# Substitutions in a nanobody against MAD2B

The starting design is a 112-residue nanobody that sits against a helical face, and the neighbouring strands and loop, of the mitotic spindle assembly checkpoint protein MAD2B from Neoheterodontei.

Target sequence: MNTGEINKTAVGSDIFAEFLETSIHLILYNRLLYPPGVFERRKKYNVPVQMCLHPDVNGYISKVIGGVKDMVARGDVSMVTMVVLDQAQNPLERFVFELGKPTENERDDQYMFRLEDALRAFLLKLSVADSLLKPLPEDCSWAVHVHTRESTADKFIQTQSVQDFTWVPADEKQTTLRNASLLPLKTADTALLKMQMFVEESSLKDQT

Starting design: EVQLVESGGGLVQAGGSLRLSCVASGIDLPLHLLAWYRQPPGNERDWVATIVGDRTVYADSVKGRFTVSRDNAKNTLYLQMNSLEPEDTATYYCWDFDYDIWGQGTLVTVSS

The predicted pose of the binder on its target:
């Protein structure tokens, strides 16, 4: 039987995965986690964005996104975060992508166009967040955490290492920021994707 | 209450220029994402340009001809439109992404 009809959950997970990948690369660029020279300009949703071309970094991101996409497609993910860590591995910033179940409202005839407008706005707000955040110290690192719906204890998972993409429990010291200020970016609720994005910034960055 | 009011539309000859204004009331936050959209007669509303902070992004069809700017002291968004073409004929709307509100629009007609 022809499968020309679109599965909204699968389309939603594909779209989120692409958006998340774009966002990670953009955050790496905007927050200066890698030298600007390893990035190349691209366009997504008619917005200039940056893509890291370093094979190891790009390869790692692609593998993480693949795992996240599979988990999202199964309905297993409530939240994905990108955490920025100082040299002592203290979390300084968390870029939070919180997922909900899309509204299945009846009169959503042009949801693809409304979704594209929302994704464009998310990327633009993310780009501006850089000017709202305090500078990072030198030599920060980063990780991606996934909060699964199968975890009843607010458990986050991450890949074991940059060379081993087995998913293991995340370091609990890095999954929350104490005394963090919150920078809300946007919430969108469309037929394909319900998402809230915000940034948490640690008070540890006030040490200048 | 947040309110957006556009003005500055009118009739202009091809090749001419217009400057549109969007006055925002009730917004104290300079970091709102603001955008211009346009709706040509009988067509859907199209994105034109966005400004947030000091960053601007343009649709390909207007890049190089249109410039968006913001005067934070007057809480006003501007769209400078140069080298106007008949295809630019539309009702122009400003939009605040953060509050998801629209102005009532201002009509621009470009005659050949």
């Amino acid at each position: 039987m022809n499968t020309g009809e679109i599965n909204k959950t699968a389309v939603g997970s594909d779209i989120f995965a692409e958006f998340l990948e774009t966002s990670i690369h953009l955050i790496l660029y905007n927050r200066l986690l890698y030298p600007p020279g390893v990035f190349e300009r691209r366009k997504k949703y008619n917005v200039p964005v940056q893509m890291c071309l370093h094979p190891d970094v790009n390869g790692y991101i692609s593998k993480v996104i693949g795992g996240v996409k599979d988990m999202v497609a199964r309905g297993d993910v409530s939240m994905v975060t990108m955490v920025v860590l100082d040299q002592a591995q203290n979390p300084l910033e968390r870029f939070v992508f919180e997922l909900g179940k899309p509204t299945e409202n009846e009169r959503d005839d042009q949801y693809m166009f409304r979704l594209e407008d929302a994704l464009r706005a998310f990327l633009l707000k993310l780009s501006v967040a850089d000017s709202l955040l305090k500078p990072l110290p030198e030599d920060c690192s980063w990780a991606v955490h996934v909060h699964t719906r199968e975890s009843t204890a607010d458990k986050f998972i991450q890949t074991q290492s940059v060379q081993d993409f087995t998913w293991v429990p995340a370091d609990e010291k890095q999954t929350t920021l104490r005394n963090a200020s919150l920078l809300p970016l946007k919430t969108a609720d469309t037929a394909l994707l319900k998402m809230q994005m915000f940034v948490e910034e640690s008070s540890l960055k006030d040490q200048t | 209450e947040v309110q957006l009011v556009e003005s500055g539309g009118g009739l202009v000859q091809a090749g001419g220029s217009l400057r549109l204004s969007c006055v925002a009331s009730g917004i104290d936050l300079p970091l709102h994402l603001l955008a211009w959209y346009r709706q040509p007669p009988g067509n859907e509303r199209d994105w034109v340009a966005t400004i947030v902070g000091d960053r601007t992004v343009y649709a390909d069809s207007v890049k190089g001809r249109f410039t968006v700017s913001r005067d934070n002291a007057k809480n006003t968004l501007y769209l400078q439109m140069n080298s106007l073409e008949p295809e630019d004929t539309a009702t122009y709307y400003c939009w605040d992404f953060d509050y998801d509100i629209w102005g009532q629009g201002t009509l621009v007609t470009v005659s050949s």

All structures and outcomes here are computed predictions, with nothing measured. Numbering runs sequentially along each chain and follows no antibody scheme.

Binder Leu33 in CDR1, Thr50, Val52 and Val57 in CDR2, and Phe97 in CDR3 together cover target Ala121, Leu124, Lys125 and Val128. Binder Asp98 forms a salt bridge with target Lys125. In the binder's framework, Trp47 rests against target Asn46 and Arg120, and Asp60 pairs with target Lys43. Each variant is built from the working design, the best so far, and compared with it.

## Asp98→Tyr

Tyrosine replaces the CDR3 aspartate that pairs with target Lys125. The variant is predicted to bind the target worse. It has no reliable pose, so its contacts are unknown, but a neutral ring cannot keep the salt bridge.

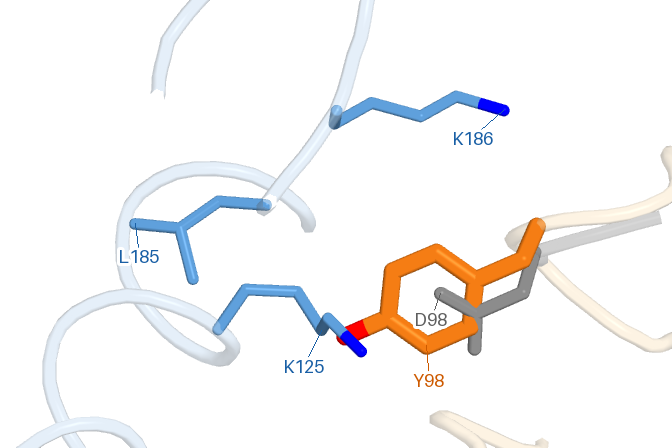
Asp98→Tyr overlaid on the earlier pose, with the old side chain gray, the new one orange, and target Lys125, Leu185 and Lys186 blue. Throughout, dashed lines are the polar contacts of just the one model drawn; some don't hold up in repeat predictions, and the text doesn't count them.

## Leu33→Ile

Binder Leu33 lies against target Ala121, Leu124 and Lys125. With isoleucine there, predicted binding drops, and the binder's placement becomes uncertain. The two residues match in size and are both nonpolar, which suggests that shape matters here.

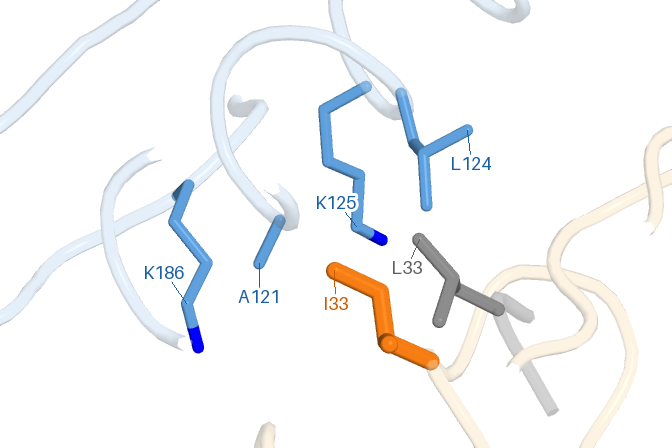
Leu33→Ile beside target Ala121, Leu124, Lys125 and Lys186.

## Leu31→Asn

Leu31 in CDR1 touches target Leu132 and hydrogen-bonds through its backbone to target Lys125. Against the working design, the asparagine variant loses on predicted affinity. No dependable pose emerges. A polar amide is probably a poor partner for the target's leucine.

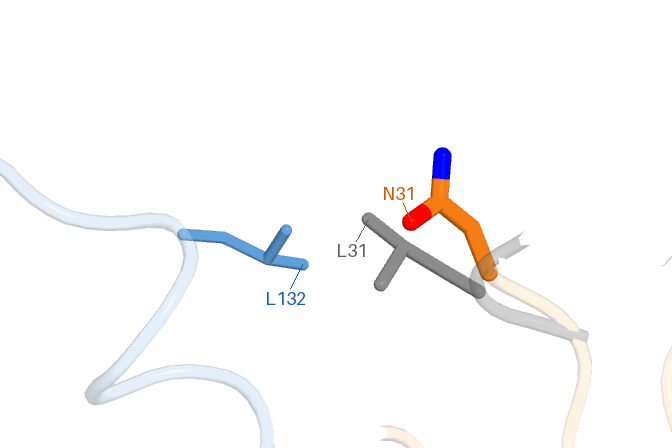
Leu31→Asn overlaid on the earlier pose, with target Leu132.

## Asp98→Trp

A bulky indole replaces the binder carboxylate that meets target Lys125. This likely makes the nanobody a looser binder, and the model cannot place it with confidence. As with tyrosine, loss of the charge pair is a plausible cause, though added bulk may contribute.

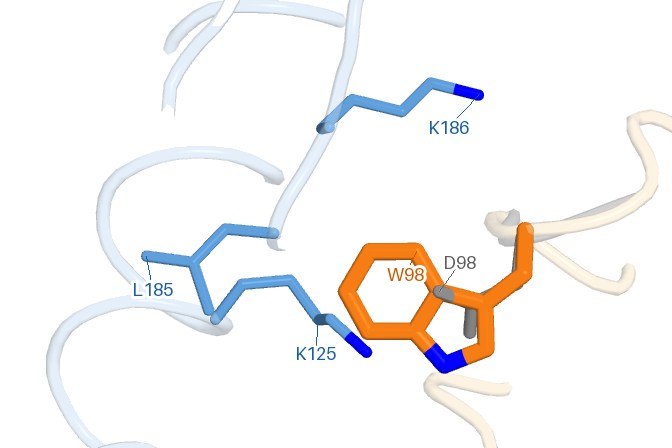
Asp98→Trp overlaid on the earlier pose, with target Lys125, Leu185 and Lys186.

## Leu33→Asp

Aspartate puts a charge where binder Leu33 covers target Ala121, Leu124 and Lys125. The computed change in binding is a decrease, with no trustworthy pose. Burying a carboxylate probably costs more than the nearby lysine can repay.

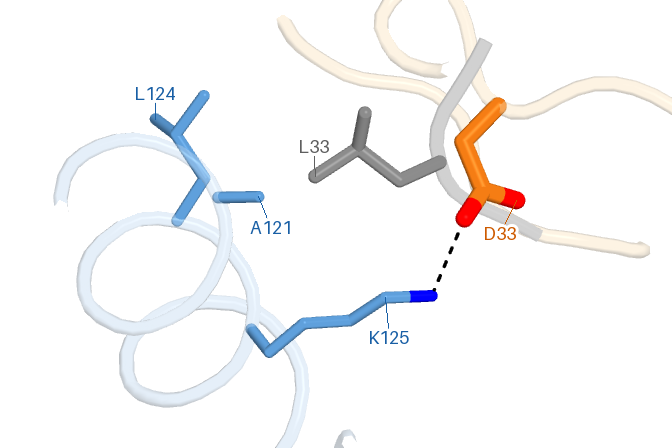
Leu33→Asp beside target Ala121, Leu124 and Lys125.

## Leu31→Val

Valine shortens the CDR1 side chain that touches target Leu132. On evaluation, the variant is predicted to bind about as strongly as the working design, and it is not carried forward.

Val31 keeps that contact and the backbone hydrogen bond to target Lys125, while binder Phe97 gains contacts with target Phe122 and Leu185. Taken with the asparagine result, this suggests that nonpolar character matters more than length.

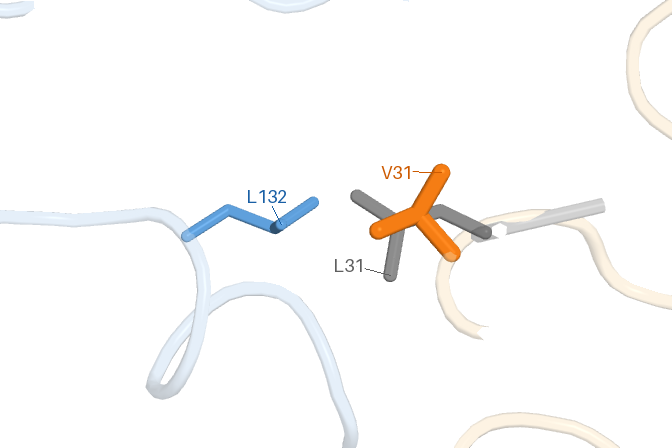
Leu31→Val beside target Leu132.

## Gly53→Phe

Gly53 in CDR2 only grazes target Val128. The phenylalanine variant is predicted to bind the target worse, and its pose is unresolved. The rigid ring may be hard to fit beside the target helix.

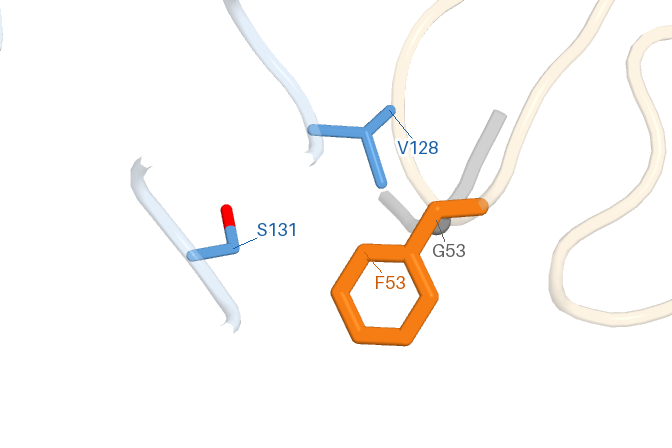
Gly53→Phe beside target Val128 and Ser131.

## Leu33→Phe

An aromatic ring replaces the binder leucine lying on target Ala121, Leu124 and Lys125. Modelled binding drops, and no convincing arrangement of the complex remains. Phenylalanine is nonpolar but may be too large for the space.

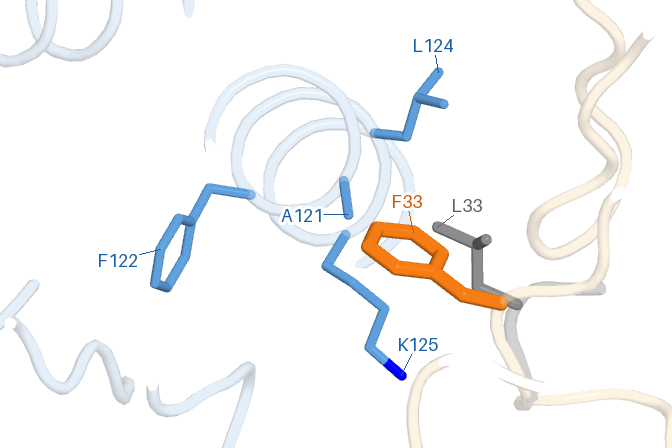
Leu33→Phe overlaid on the earlier pose, with target Ala121, Phe122, Leu124 and Lys125.

## Leu33→Gln

Glutamine offers a flexible, neutral amide to the same target patch of Ala121, Leu124 and Lys125. Against the working design, this variant loses on predicted affinity and lacks a reliable pose. All four replacements suggest that the site needs both leucine's shape and its hydrophobicity.

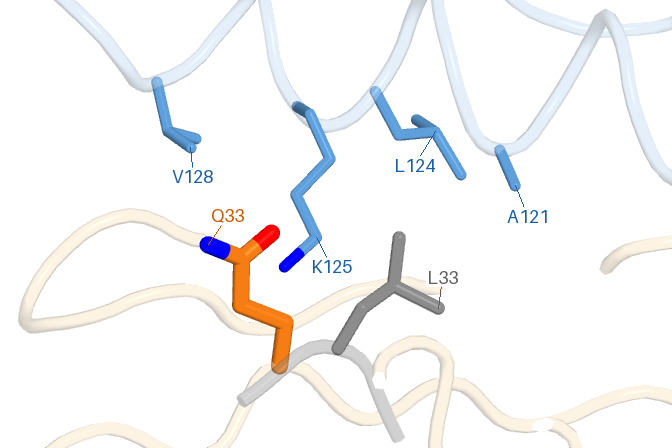
Leu33→Gln beside target Ala121, Leu124, Lys125 and Val128.

## Arg55→Ile

Arg55 in CDR2 leans on target Ser127 and hydrogen-bonds to its backbone. Isoleucine is expected to make the nanobody a far tighter binder, and this variant becomes the working design.

Ile55 only brushes target Leu124, Ser127 and Val128, so the contacts do not explain so large a gain. One possibility is that it avoids the cost of immobilising and partly dehydrating an arginine beside a nonpolar patch.

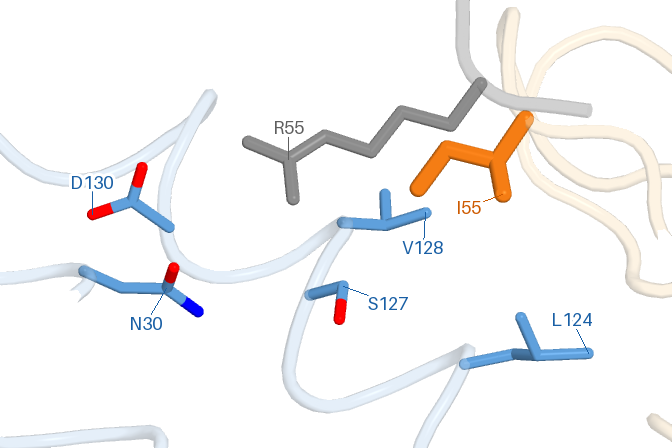
Arg55→Ile beside target Asn30, Leu124, Ser127, Val128 and Asp130.

## Val52→Ala

In the working design, now carrying Ile55, Val52 of CDR2 touches target Leu124 and Val128. Trimming it to alanine gives essentially no change in computed binding, and valine stays. Ala52 still reaches Leu124, so this position's contact with Val128 appears dispensable.

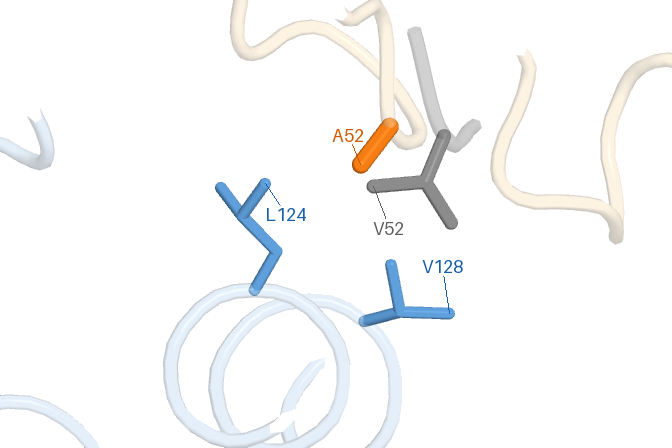
Val52→Ala beside target Leu124 and Val128.

## Val52→Tyr

Tyrosine places a large ring where binder Val52 meets target Leu124 and Val128. This variant is predicted to bind far more weakly than the working design. It cannot be placed reliably, perhaps because the ring holds CDR2 away from the helix.

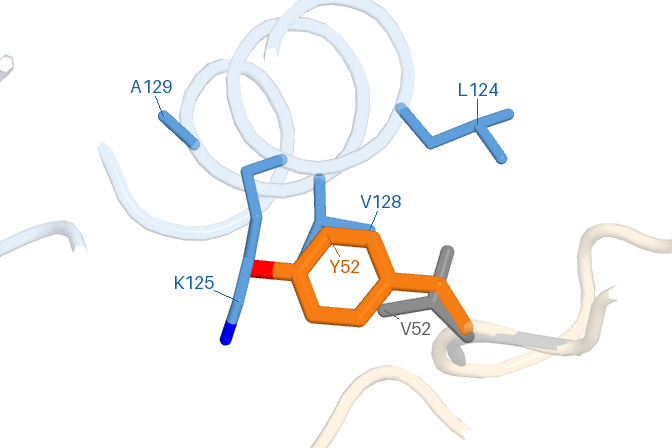
Val52→Tyr overlaid on the earlier pose, with target Leu124, Lys125, Val128 and Ala129.

## Val52→Leu

Leucine adds one carbon to the binder side chain facing target Leu124 and Val128. The variant is predicted to bind the target far worse. Leu52 keeps both contacts and adds target Lys125, so the contacts alone do not account for the loss. The alanine, tyrosine and leucine results together suggest a size limit near valine.

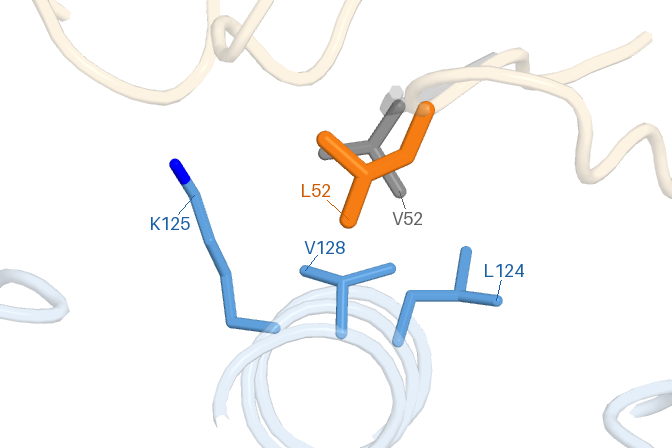
Val52→Leu beside target Leu124, Lys125 and Val128.

## Phe97→Trp

Phe97 in CDR3 rests on target Ala121, Lys125 and Lys186. With tryptophan, predicted binding stays about level, and the working design is unchanged. Trp97 keeps Ala121 and Lys186 but trades Lys125 for target Ala118, apparently an even exchange.

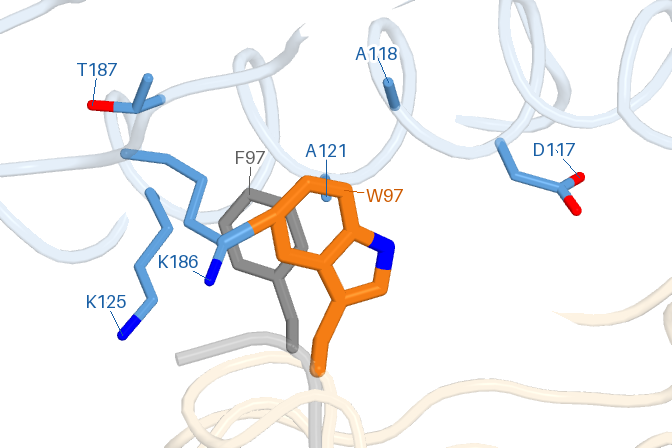
Phe97→Trp beside target Asp117, Ala118, Ala121, Lys125, Lys186 and Thr187.

## Ile55→Leu

Binder Ile55 makes only glancing contact with target Leu124, Ser127 and Val128. The leucine variant roughly ties with the working design on predicted affinity, so isoleucine is retained. Leu55 settles against Leu124. Unlike position 33, this site seems to accept either branching pattern.

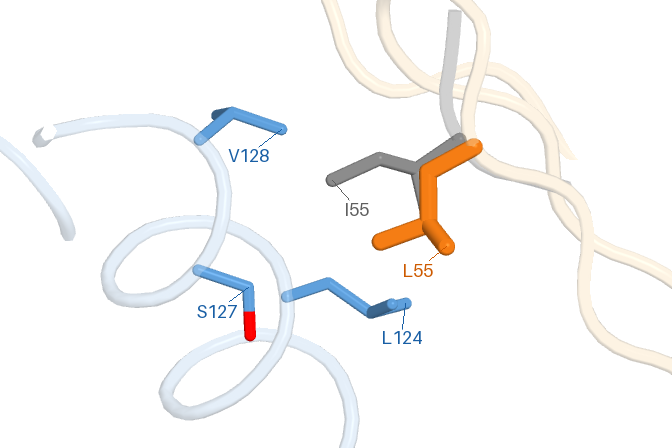
Ile55→Leu beside target Leu124, Ser127 and Val128.

## Gly53→Lys

Binder Gly53 has no consistent target contact in the working design. Lysine is predicted to make the nanobody a tighter binder, and it is carried forward with Ile55.

Lys53 lies along target Val128 and Ser131 and hydrogen-bonds to the serine. Elsewhere, binder Phe97 gains contact with target Phe122, and binder Asp100 forms a salt bridge with target Lys186. A flexible chain with a polar tip may suit this spot better than a ring, although phenylalanine was tried with Arg55 still present.

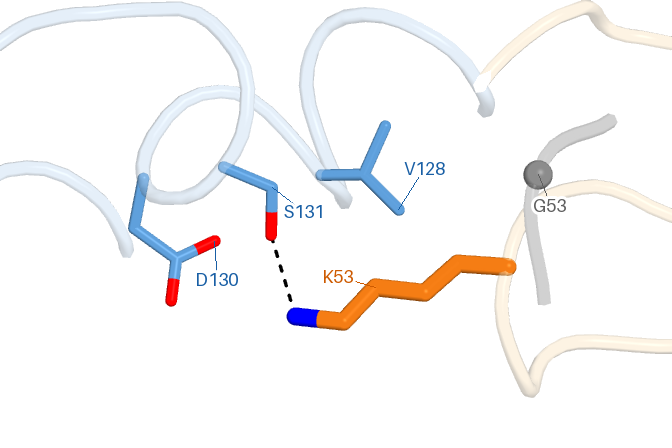
Gly53→Lys beside target Val128, Asp130 and Ser131.

## Ile55→Asn

Asparagine replaces the binder isoleucine that skims target Leu124, Ser127 and Val128. The computed change in binding is a large decrease, and the pose becomes uncertain. Arginine and asparagine both trail isoleucine while leucine matches it, which points to a preference for nonpolar side chains despite the light contact.

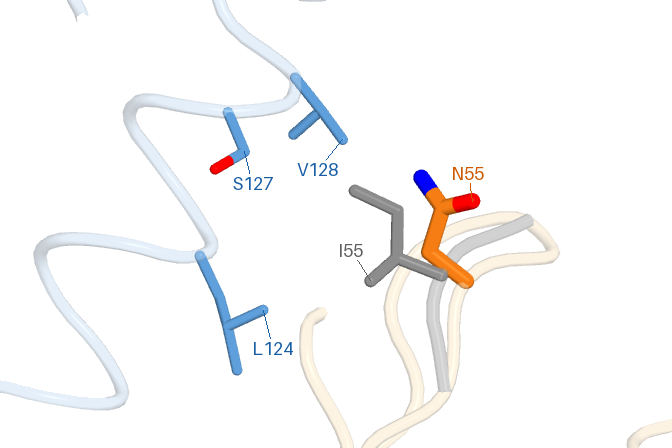
Ile55→Asn overlaid on the earlier pose, with target Leu124, Ser127 and Val128.

## Phe97→Asp

Binder Phe97 now touches target Ala121, Phe122, Lys125, Leu185 and Lys186, and aspartate swaps its ring for a short acid. The variant is predicted to bind more strongly than the working design and takes its place.

Asp97 sits against target Lys186 and forms a salt bridge with it, while framework Arg45 and Trp102 gain contacts with target Tyr111. Binder Asp100 loses its own bridge to Lys186, and binder Lys53 leaves target Val128. The gain may come from the new charge pair, from a shift that brings the framework closer, or from both.

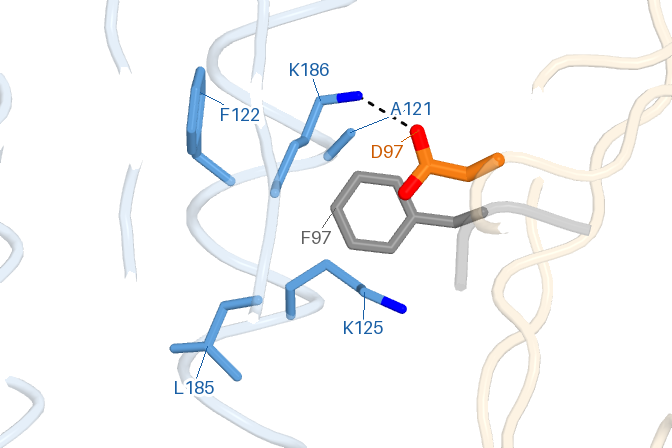
Phe97→Asp beside target Ala121, Phe122, Lys125, Leu185 and Lys186.

## The design with Arg55→Ile, Gly53→Lys and Phe97→Asp

The best design overall combines these three substitutions. It is predicted to bind far better than the starting design, and its interface is modelled with confidence.

Final sequence: EVQLVESGGGLVQAGGSLRLSCVASGIDLPLHLLAWYRQPPGNERDWVATIVKDITVYADSVKGRFTVSRDNAKNTLYLQMNSLEPEDTATYYCWDDDYDIWGQGTLVTVSS

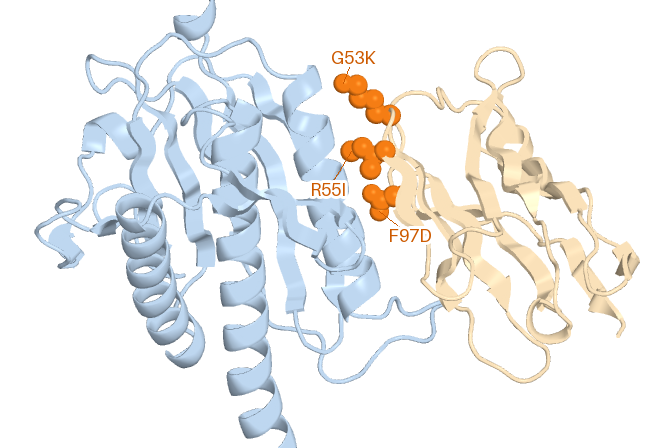
The whole final complex, with the target pale blue, the binder pale orange, and the side chains that differ from the start as orange spheres.

## What this target wants from a binder

The predictions favor closely fitted nonpolar side chains over target Ala121, Leu124 and Val128. That means leucine at binder position 33, valine or alanine at 52, and isoleucine or leucine at 55. Binder Thr50 and Val57, which were not varied, also cover Leu124.

Around this patch they favor polar partners: binder Asp98 for target Lys125, Asp97 for target Lys186, and Lys53 reaching target Ser131. In the final model, binder Tyr37, Arg45, Trp95 and Trp102 also gather around target Tyr111 and Phe113, binder Asp46 pairs with target Arg114, and binder Trp47, Tyr58 and Asp60 engage target Asn46. No substitution tests those further contacts.

The predictions argue against enlarging binder position 52, replacing Leu33 even with its isomer, putting polar residues at 31 or 55, and placing aromatic rings at 53 or 98. At this site they favor suitable size and charge over simply touching more of the target.